# Recognition of a Bacteroidales protein domain by a helical minibinder

The surface covered by the binder was formed by two helical stretches and the neighboring loops of a large polyvalent protein-associated domain-containing protein from Bacteroidales. It mixed exposed hydrophobic side chains with several lysines.

Target sequence: MDFKEIPTDCSREAIKIREKIIKDYYAQWISEHPDKKIWNKNLGAYIHIKFLSINETYEKASRRYESTLAVLNLTEVLEKAVKVGECPAKRNTRNQKQFEKLYMMQFGNVKLTVGLQRSNQELVQYCITVPQQQSKVK

Starting binder, 91 residues: GAEELERILARVPPEDASAAFTKHLLAARSVGELRVLVRFAERHVSAEDAVDALQFRLFPGGGRNTPEQRRALRRFVRAAARRLRRERRRQ

Modelled complex:
Amino acid sequence: MDFKEIPTDCSREAIKIREKIIKDYYAQWISEHPDKKIWNKNLGAYIHIKFLSINETYEKASRRYESTLAVLNLTEVLEKAVKVGECPAKRNTRNQKQFEKLYMMQFGNVKLTVGLQRSNQELVQYCITVPQQQSKVK
Amino acid sequence: GAEELERILARVPPEDASAAFTKHLLAARSVGELRVLVRFAERHVSAEDAVDALQFRLFPGGGRNTPEQRRALRRFVRAAARRLRRERRRQ
Repeated sequence: MDFKEIPTDCSREAIKIREKIIKDYYAQWISEHPDKKIWNKNLGAYIHIKFLSINETYEKASRRYESTLAVLNLTEVLEKAVKVGECPAKRNTRNQKQFEKLYMMQFGNVKLTVGLQRSNQELVQYCITVPQQQSKVK
Repeated sequence: GAEELERILARVPPEDASAAFTKHLLAARSVGELRVLVRFAERHVSAEDAVDALQFRLFPGGGRNTPEQRRALRRFVRAAARRLRRERRRQ
């Protein structure tokens, strides 16, 4: 995907374009990685891409240009992110009921959230974002 | 075709079954190939993995399924989902 075709603003139209870009990217990525997993060196384990991964990510990451770019670097983010924390997933959100816990991981300014799936003990990519720079309000 | 795909899948080791299913499912161009893949998944791929891969095929970034393929895939997803629910109830 050519970077100069990715809109940078926060309009509804720009977000819809970035959503399509992310969806198309995951489709291509899955075709190139049919085992749908990447070894993460820090965890010493595979991180899996499931359908929930794309569902959780395209809506949130498309909201910001920087988050979209992070998703387009998926393999490197999954390989190199480092666990910086974890939290019990039992009460975080309704959408996290399938996870026993969440690992909070970091690659540069990219935040990667990984869930430990109860049914099979697999680590699953949950969400990728680039947090907005801290505001120095006022 | 379907016959060739069946021969290819017969040689897949058990540990590679889910990945082979995903790879060939995303590449399949005919309902015949899809039926071969679904039979393979029933024997060699967990219901959870089968549902997941079928959802990826139905959720194309570009929308590349014919109406016939889409109808077949929806039936297959529903069947795999029922299988998954039965397996979970027995646990």

At the outset, the binder's helix 2 lay against target I30, P34 and D35, while its helix 4 covered target K23, K36, K50, F51 and I54 and reached Q117. Every structure and outcome described here came from computational prediction, and none was measured at the bench. Each variant was compared with the parent sequence, the most favorable design up to that point.

## 1. K23N and L26I

With K23N and L26I in helix 2, computed binding went down. Binder K23 had rested against target P34, and L26 against target I30. The variant could not be placed reliably on the target, so its contacts were unknown and neither mutation could be singled out.

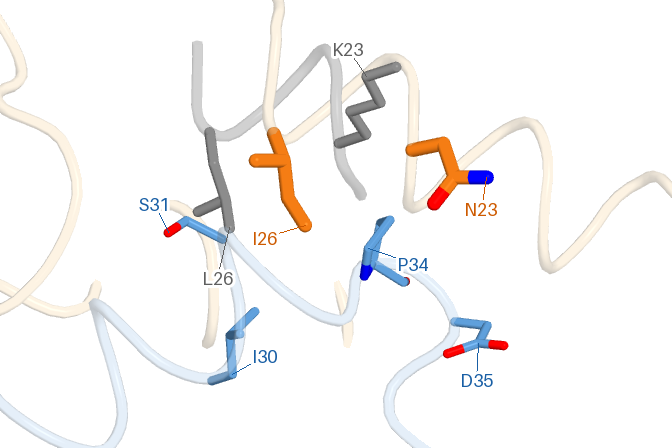
Binder mutations K23N and L26I near target I30, S31, P34 and D35, with old side chains in gray, new ones in orange and target residues in blue. The close-ups each come from a single predicted structure, whose polar contacts are dashed; the text follows the consensus of the predictions, so the two can differ.

## 2. A53K and F59L

The helix 4 pair A53K and F59L was predicted to diminish binding greatly. Binder A53 had grazed target K36, while F59 lay against target K23, F51 and I54. No dependable binding geometry emerged, leaving charge repulsion near K36 and loss of the aromatic ring as possible causes.

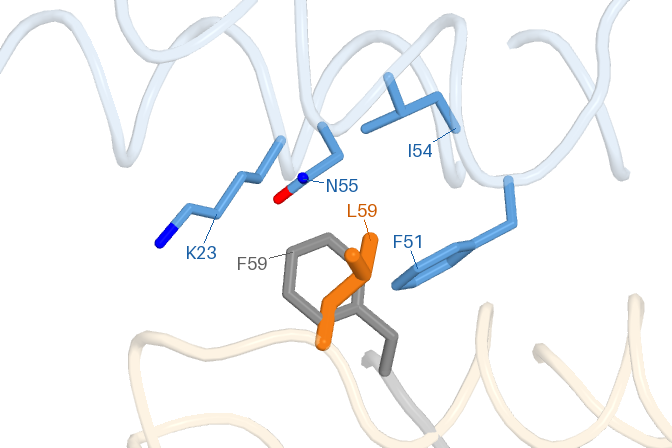
Binder mutation F59L with target K23, F51, I54 and N55.

## 3. A19G and A53D

Predicted affinity fell with A19G and A53D. In helix 2, A19 had nestled against target P34 and D35, whereas glycine only brushed P34. D53 formed a salt bridge with target K36, but the binder shifted and its F59 lost touch with target K23 and I54. The new charge pair apparently did not cover those losses.

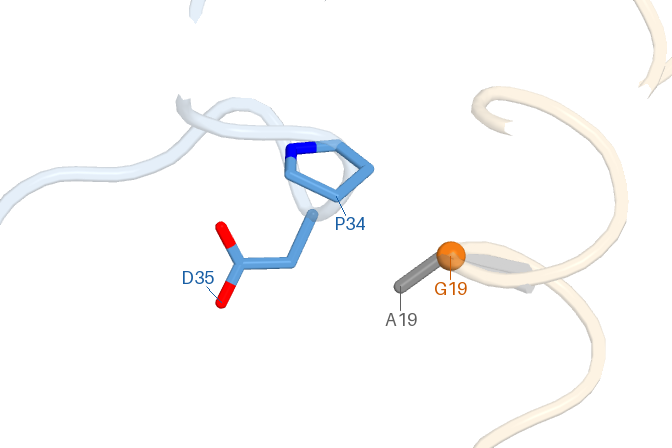
Binder mutation A19G beside target P34 and D35.

## 4. Q55L and P60L

Q55L and P60L, both in helix 4, raised computed binding. L55 met target F51, as the glutamine had, but with a wholly nonpolar side chain. P60 had made no lasting contact, whereas L60 reached target K23, A27 and I54. The wider hydrophobic patch was a plausible cause, although the mutations were not tested separately. Both entered the parent sequence.

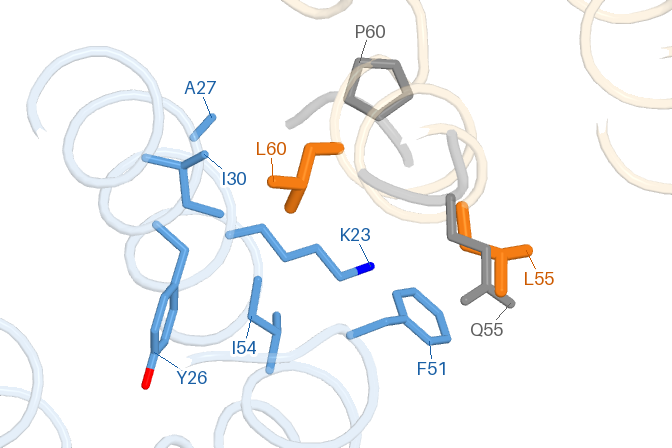
Binder mutations Q55L and P60L with target K23, Y26, A27, I30, F51 and I54.

## 5. Q69M and V77K

The combination of Q69M and V77K was predicted to boost binding. Both positions lay in helix 5 and had no persistent contact with the target before or after. Elsewhere, binder D52 lost its salt bridge to target K36. The contacts did not explain the gain, but both mutations were carried forward.

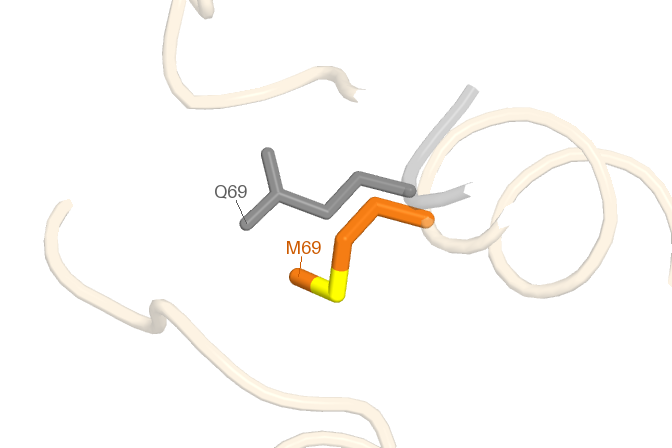
Binder mutation Q69M, with no target residue close enough to be drawn.

## 6. D52E

Computed binding went down with D52E in helix 4. Like the aspartate, the glutamate lay against target K50 and hydrogen-bonded to the backbone of target F51. However, binder A19 lost target D35, binder T22 lost a hydrogen bond to target K36, and binder F56 lost target I49. The extra methylene may have preserved the local bond at the expense of the surrounding fit.

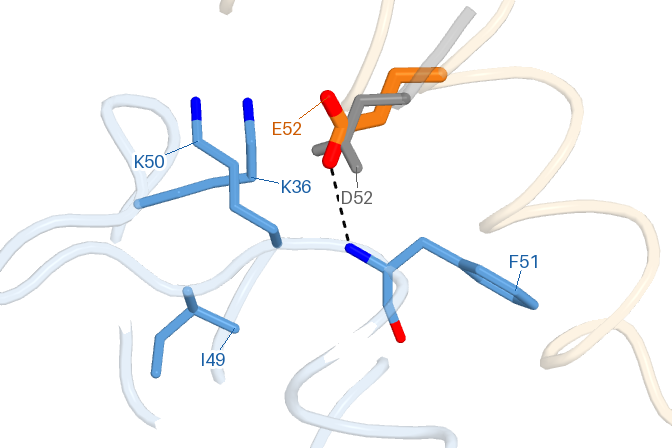
Binder mutation D52E among target K36, I49, K50 and F51.

## 7. F59E

F59E lowered predicted affinity. The phenylalanine had spanned target K23, F51, I54 and Y58. Glutamate kept F51 and formed a salt bridge with K23, and binder D52 regained its bridge to target K36. These exposed ion pairs seemed a poor exchange for a ring covering hydrophobic surface.

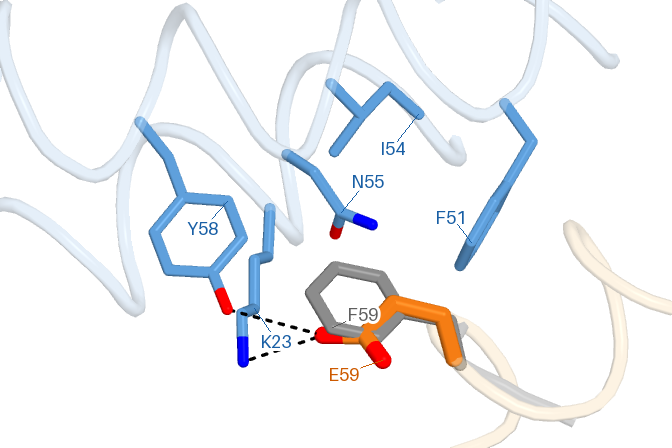
Binder mutation F59E facing target K23, F51, I54, N55 and Y58.

## 8. E48K

The charge reversal E48K in helix 4 sent computed binding sharply down. The glutamate had made only glancing contact with target Q117, S119 and N120. The lysine came close to target K50, and binder F56 lost contact with target I49. Repulsion between the two positive charges was the likely cost, even at this peripheral position.

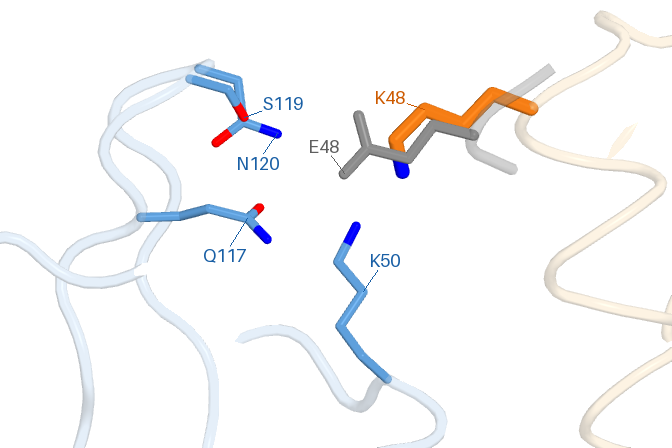
Binder mutation E48K near target K50, Q117, S119 and N120.

## 9. A19V and D52E

Together, A19V and D52E were predicted to diminish binding. V19 kept target P34 but lost D35. E52 retained the backbone hydrogen bond, with its side chain now against target F51 instead of K50. Binder T22 and F56 again lost their links to target K36 and I49, respectively. The result resembled D52E alone, so the effect of valine was unclear.

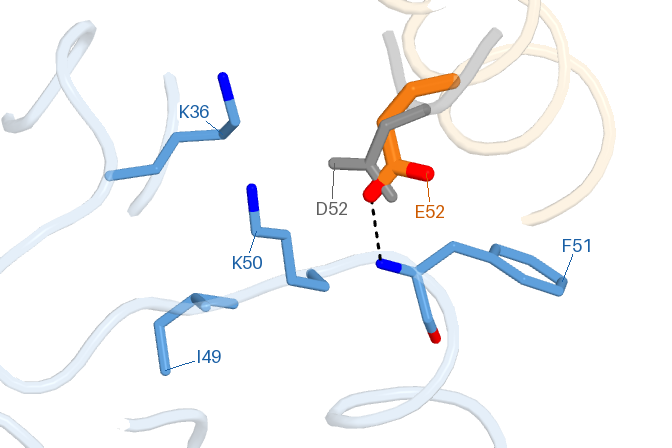
Binder mutation D52E with target K36, I49, K50 and F51.

## 10. D52E and F59A

Predicted affinity fell steeply when D52E was paired with F59A. E52 kept the backbone bond and touched target K50 and F51, but A59 retained only F51 from the ring's former partners. Binder L60 gained target Y26, while A19 lost target D35 and T22 its bond to target K36. The drop exceeded that of D52E alone, suggesting a further cost for removing the ring.

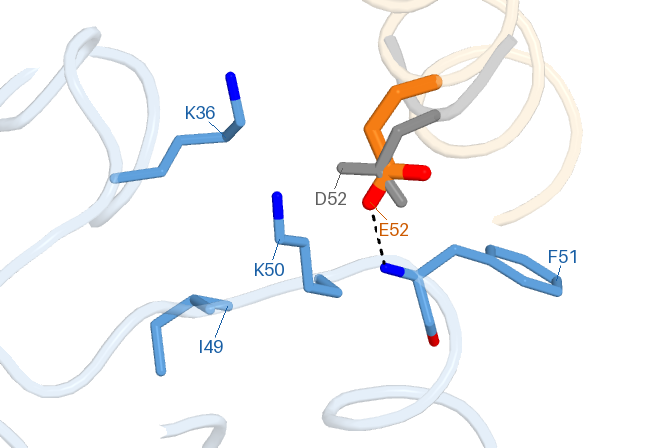
Binder mutation D52E next to target K36, I49, K50 and F51.

## 11. F56Q

With F56Q in helix 4, computed binding went up greatly. The phenylalanine had touched target I30, K36, I49, K50, F51 and I54. Glutamine kept F51 and I54 and hydrogen-bonded to K36, while binder T22 settled against target K36 and binder D52 against target F51. A slimmer, polar side chain probably suited this boundary between a lysine and hydrophobic surface, despite touching less of the target. F56Q joined the parent sequence.

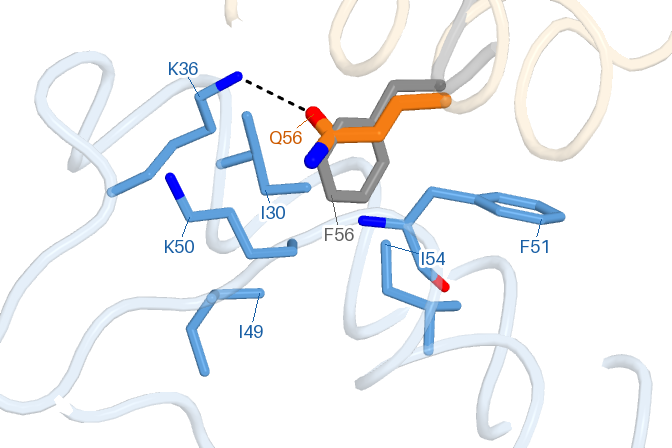
Binder mutation F56Q amid target I30, K36, I49, K50, F51 and I54.

## 12. K23V and L55I

A large fall in predicted affinity followed K23V and L55I. Binder V23 sat against target P34, which the lysine had only skimmed, and I55 still met target F51. Yet binder A19 lost target D35, and binder D52 lost its side-chain packing with F51. Both new residues were β-branched and may have suited their helices poorly, but the contacts did not clearly account for so large a drop.

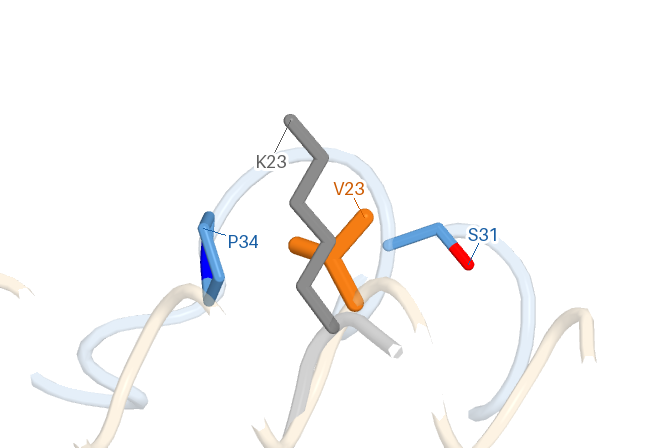
Binder mutation K23V near target S31 and P34.

## 13. F59K

F59K was predicted to diminish binding severely. The lysine lay along target F51 and Y58 and hydrogen-bonded to N55 and Y58, but gave up the ring's contacts with target K23 and I54. As with glutamate, polar bonds did not appear to replace aromatic packing, and a positive charge near target K23 may have added to the penalty.

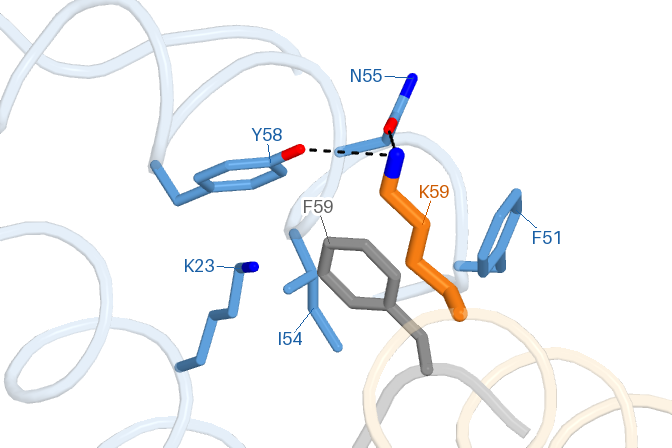
Binder mutation F59K with target K23, F51, I54, N55 and Y58.

## 14. D49A

D49A left computed binding essentially unchanged. This helix 4 aspartate had been at the edge of contact with target K50, and alanine made no lasting contact. The acid apparently contributed little, and the parent sequence was retained.

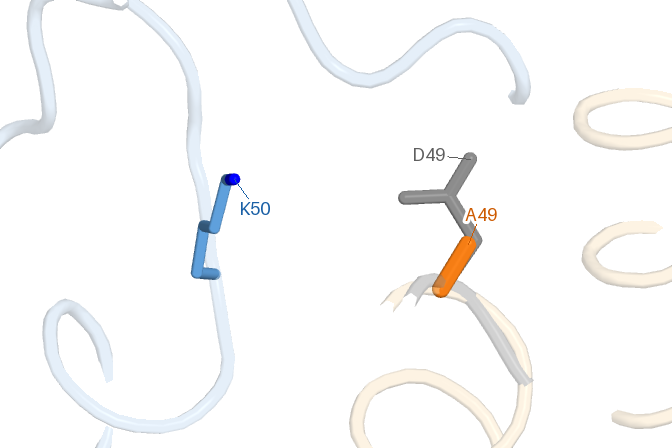
Binder mutation D49A near target K50.

## 15. T22I and F59V

T22I with F59V brought predicted affinity down. In helix 2, I22 touched target I30 and K36 but could not make the threonine's hydrogen bond to K36. V59 kept target F51 and Y58 while losing K23 and I54. Binder Q56 also lost its bond to K36, and A19 its contact with target D35. Either mutation, or both, could have been responsible.

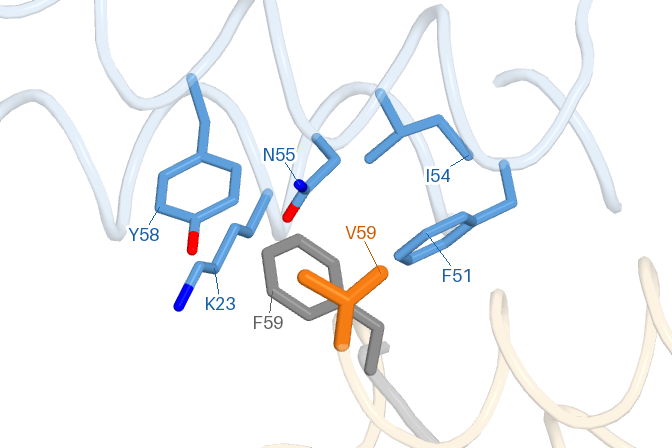
Binder mutation F59V opposite target K23, F51, I54, N55 and Y58.

## 16. A53Q

Predicted affinity held about level with A53Q. Glutamine, like alanine, only grazed target K36. Binder T22 gained target P34 and binder E48 hydrogen-bonded to target S119, while A19 lost target D35. The position seemed to have room for a larger neutral residue, but the mutation was not kept.

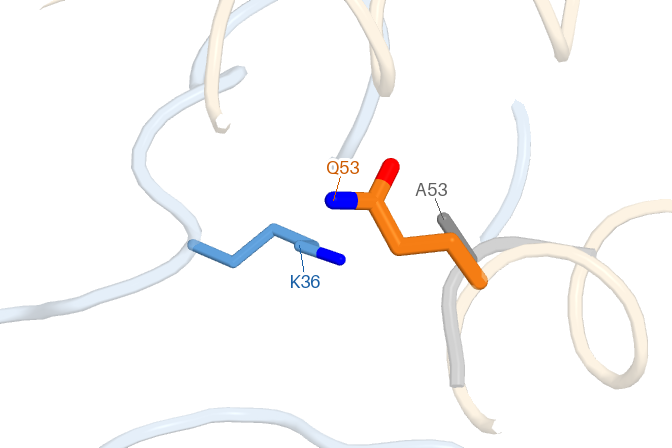
Binder mutation A53Q beside target K36.

## 17. L26A

Computed binding dropped markedly with L26A. The leucine had reached from helix 2 to target I30, and alanine was too short to hold any contact. Binder E48 gained a hydrogen bond to target Q117, which evidently did not offset the lost hydrophobic pairing.

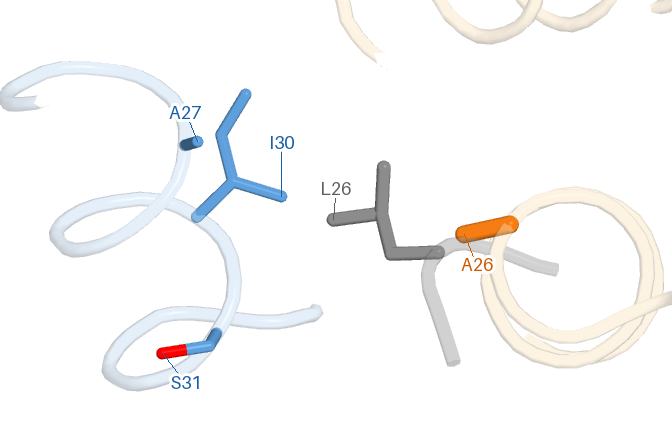
Binder mutation L26A across from target A27, I30 and S31.

## 18. L26A and E48F

L26A combined with E48F was predicted to diminish binding. A26 again failed to reach target I30. F48 lay against target K50 and Q117, replacing the glutamate's marginal contacts, and binder D49 formed a salt bridge with K50. The fall was smaller than with L26A alone, suggesting partial compensation by E48F, which was not tested by itself.

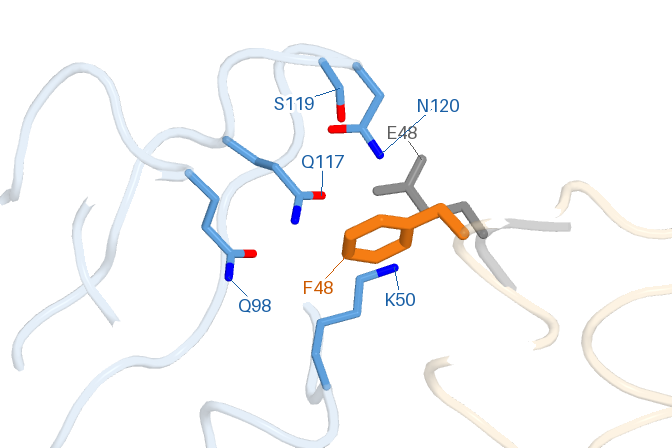
Binder mutation E48F among target K50, Q98, Q117, S119 and N120.

## What this target wants from a binder

The best design overall was variant 11, carrying Q55L, F56Q, P60L, Q69M and V77K. Its interface was modelled with confidence, and its predicted affinity was far above that of the starting binder.

Final sequence: GAEELERILARVPPEDASAAFTKHLLAARSVGELRVLVRFAERHVSAEDAVDALLQRLFLGGGRNTPEMRRALRRFKRAAARRLRRERRRQ

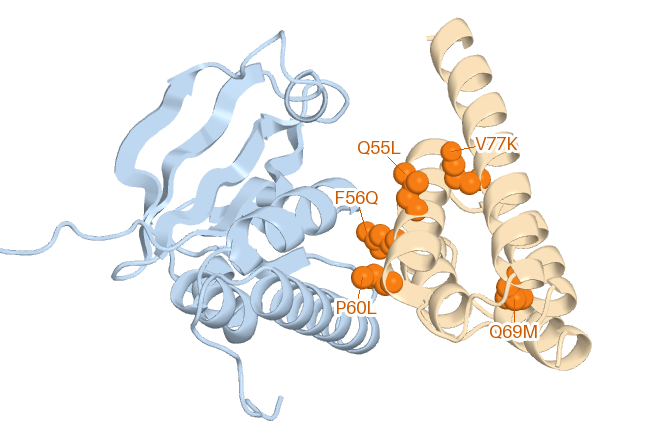
The final complex, with the target in pale blue, the binder in pale orange and side chains that differ from the start as orange spheres.

The predictions favored hydrophobic cover for the target's helices. Binder F59 spanned target K23, F51, I54 and Y58, and every variant replacing its ring fared worse. Binder L26 supplied the reach to target I30. Binder L55 on target F51, and L60 on target K23, Y26, A27 and I54, were favored as a pair.

Along the target's loops, the predictions favored compact or polar side chains. Binder Q56 and T22 hydrogen-bonded to target K36, D52 reached the backbone of target F51, and A19 fitted against target P34 and D35. Binder positions 49 and 53 tolerated alanine and glutamine, respectively.

The changes to avoid, by the same predictions, were shortening binder L26, lengthening D52, keeping phenylalanine at 56, placing a charge at 59, and putting lysine at 48 beside target K50. An added salt bridge or hydrogen bond did not make up for lost packing at 26 or 59.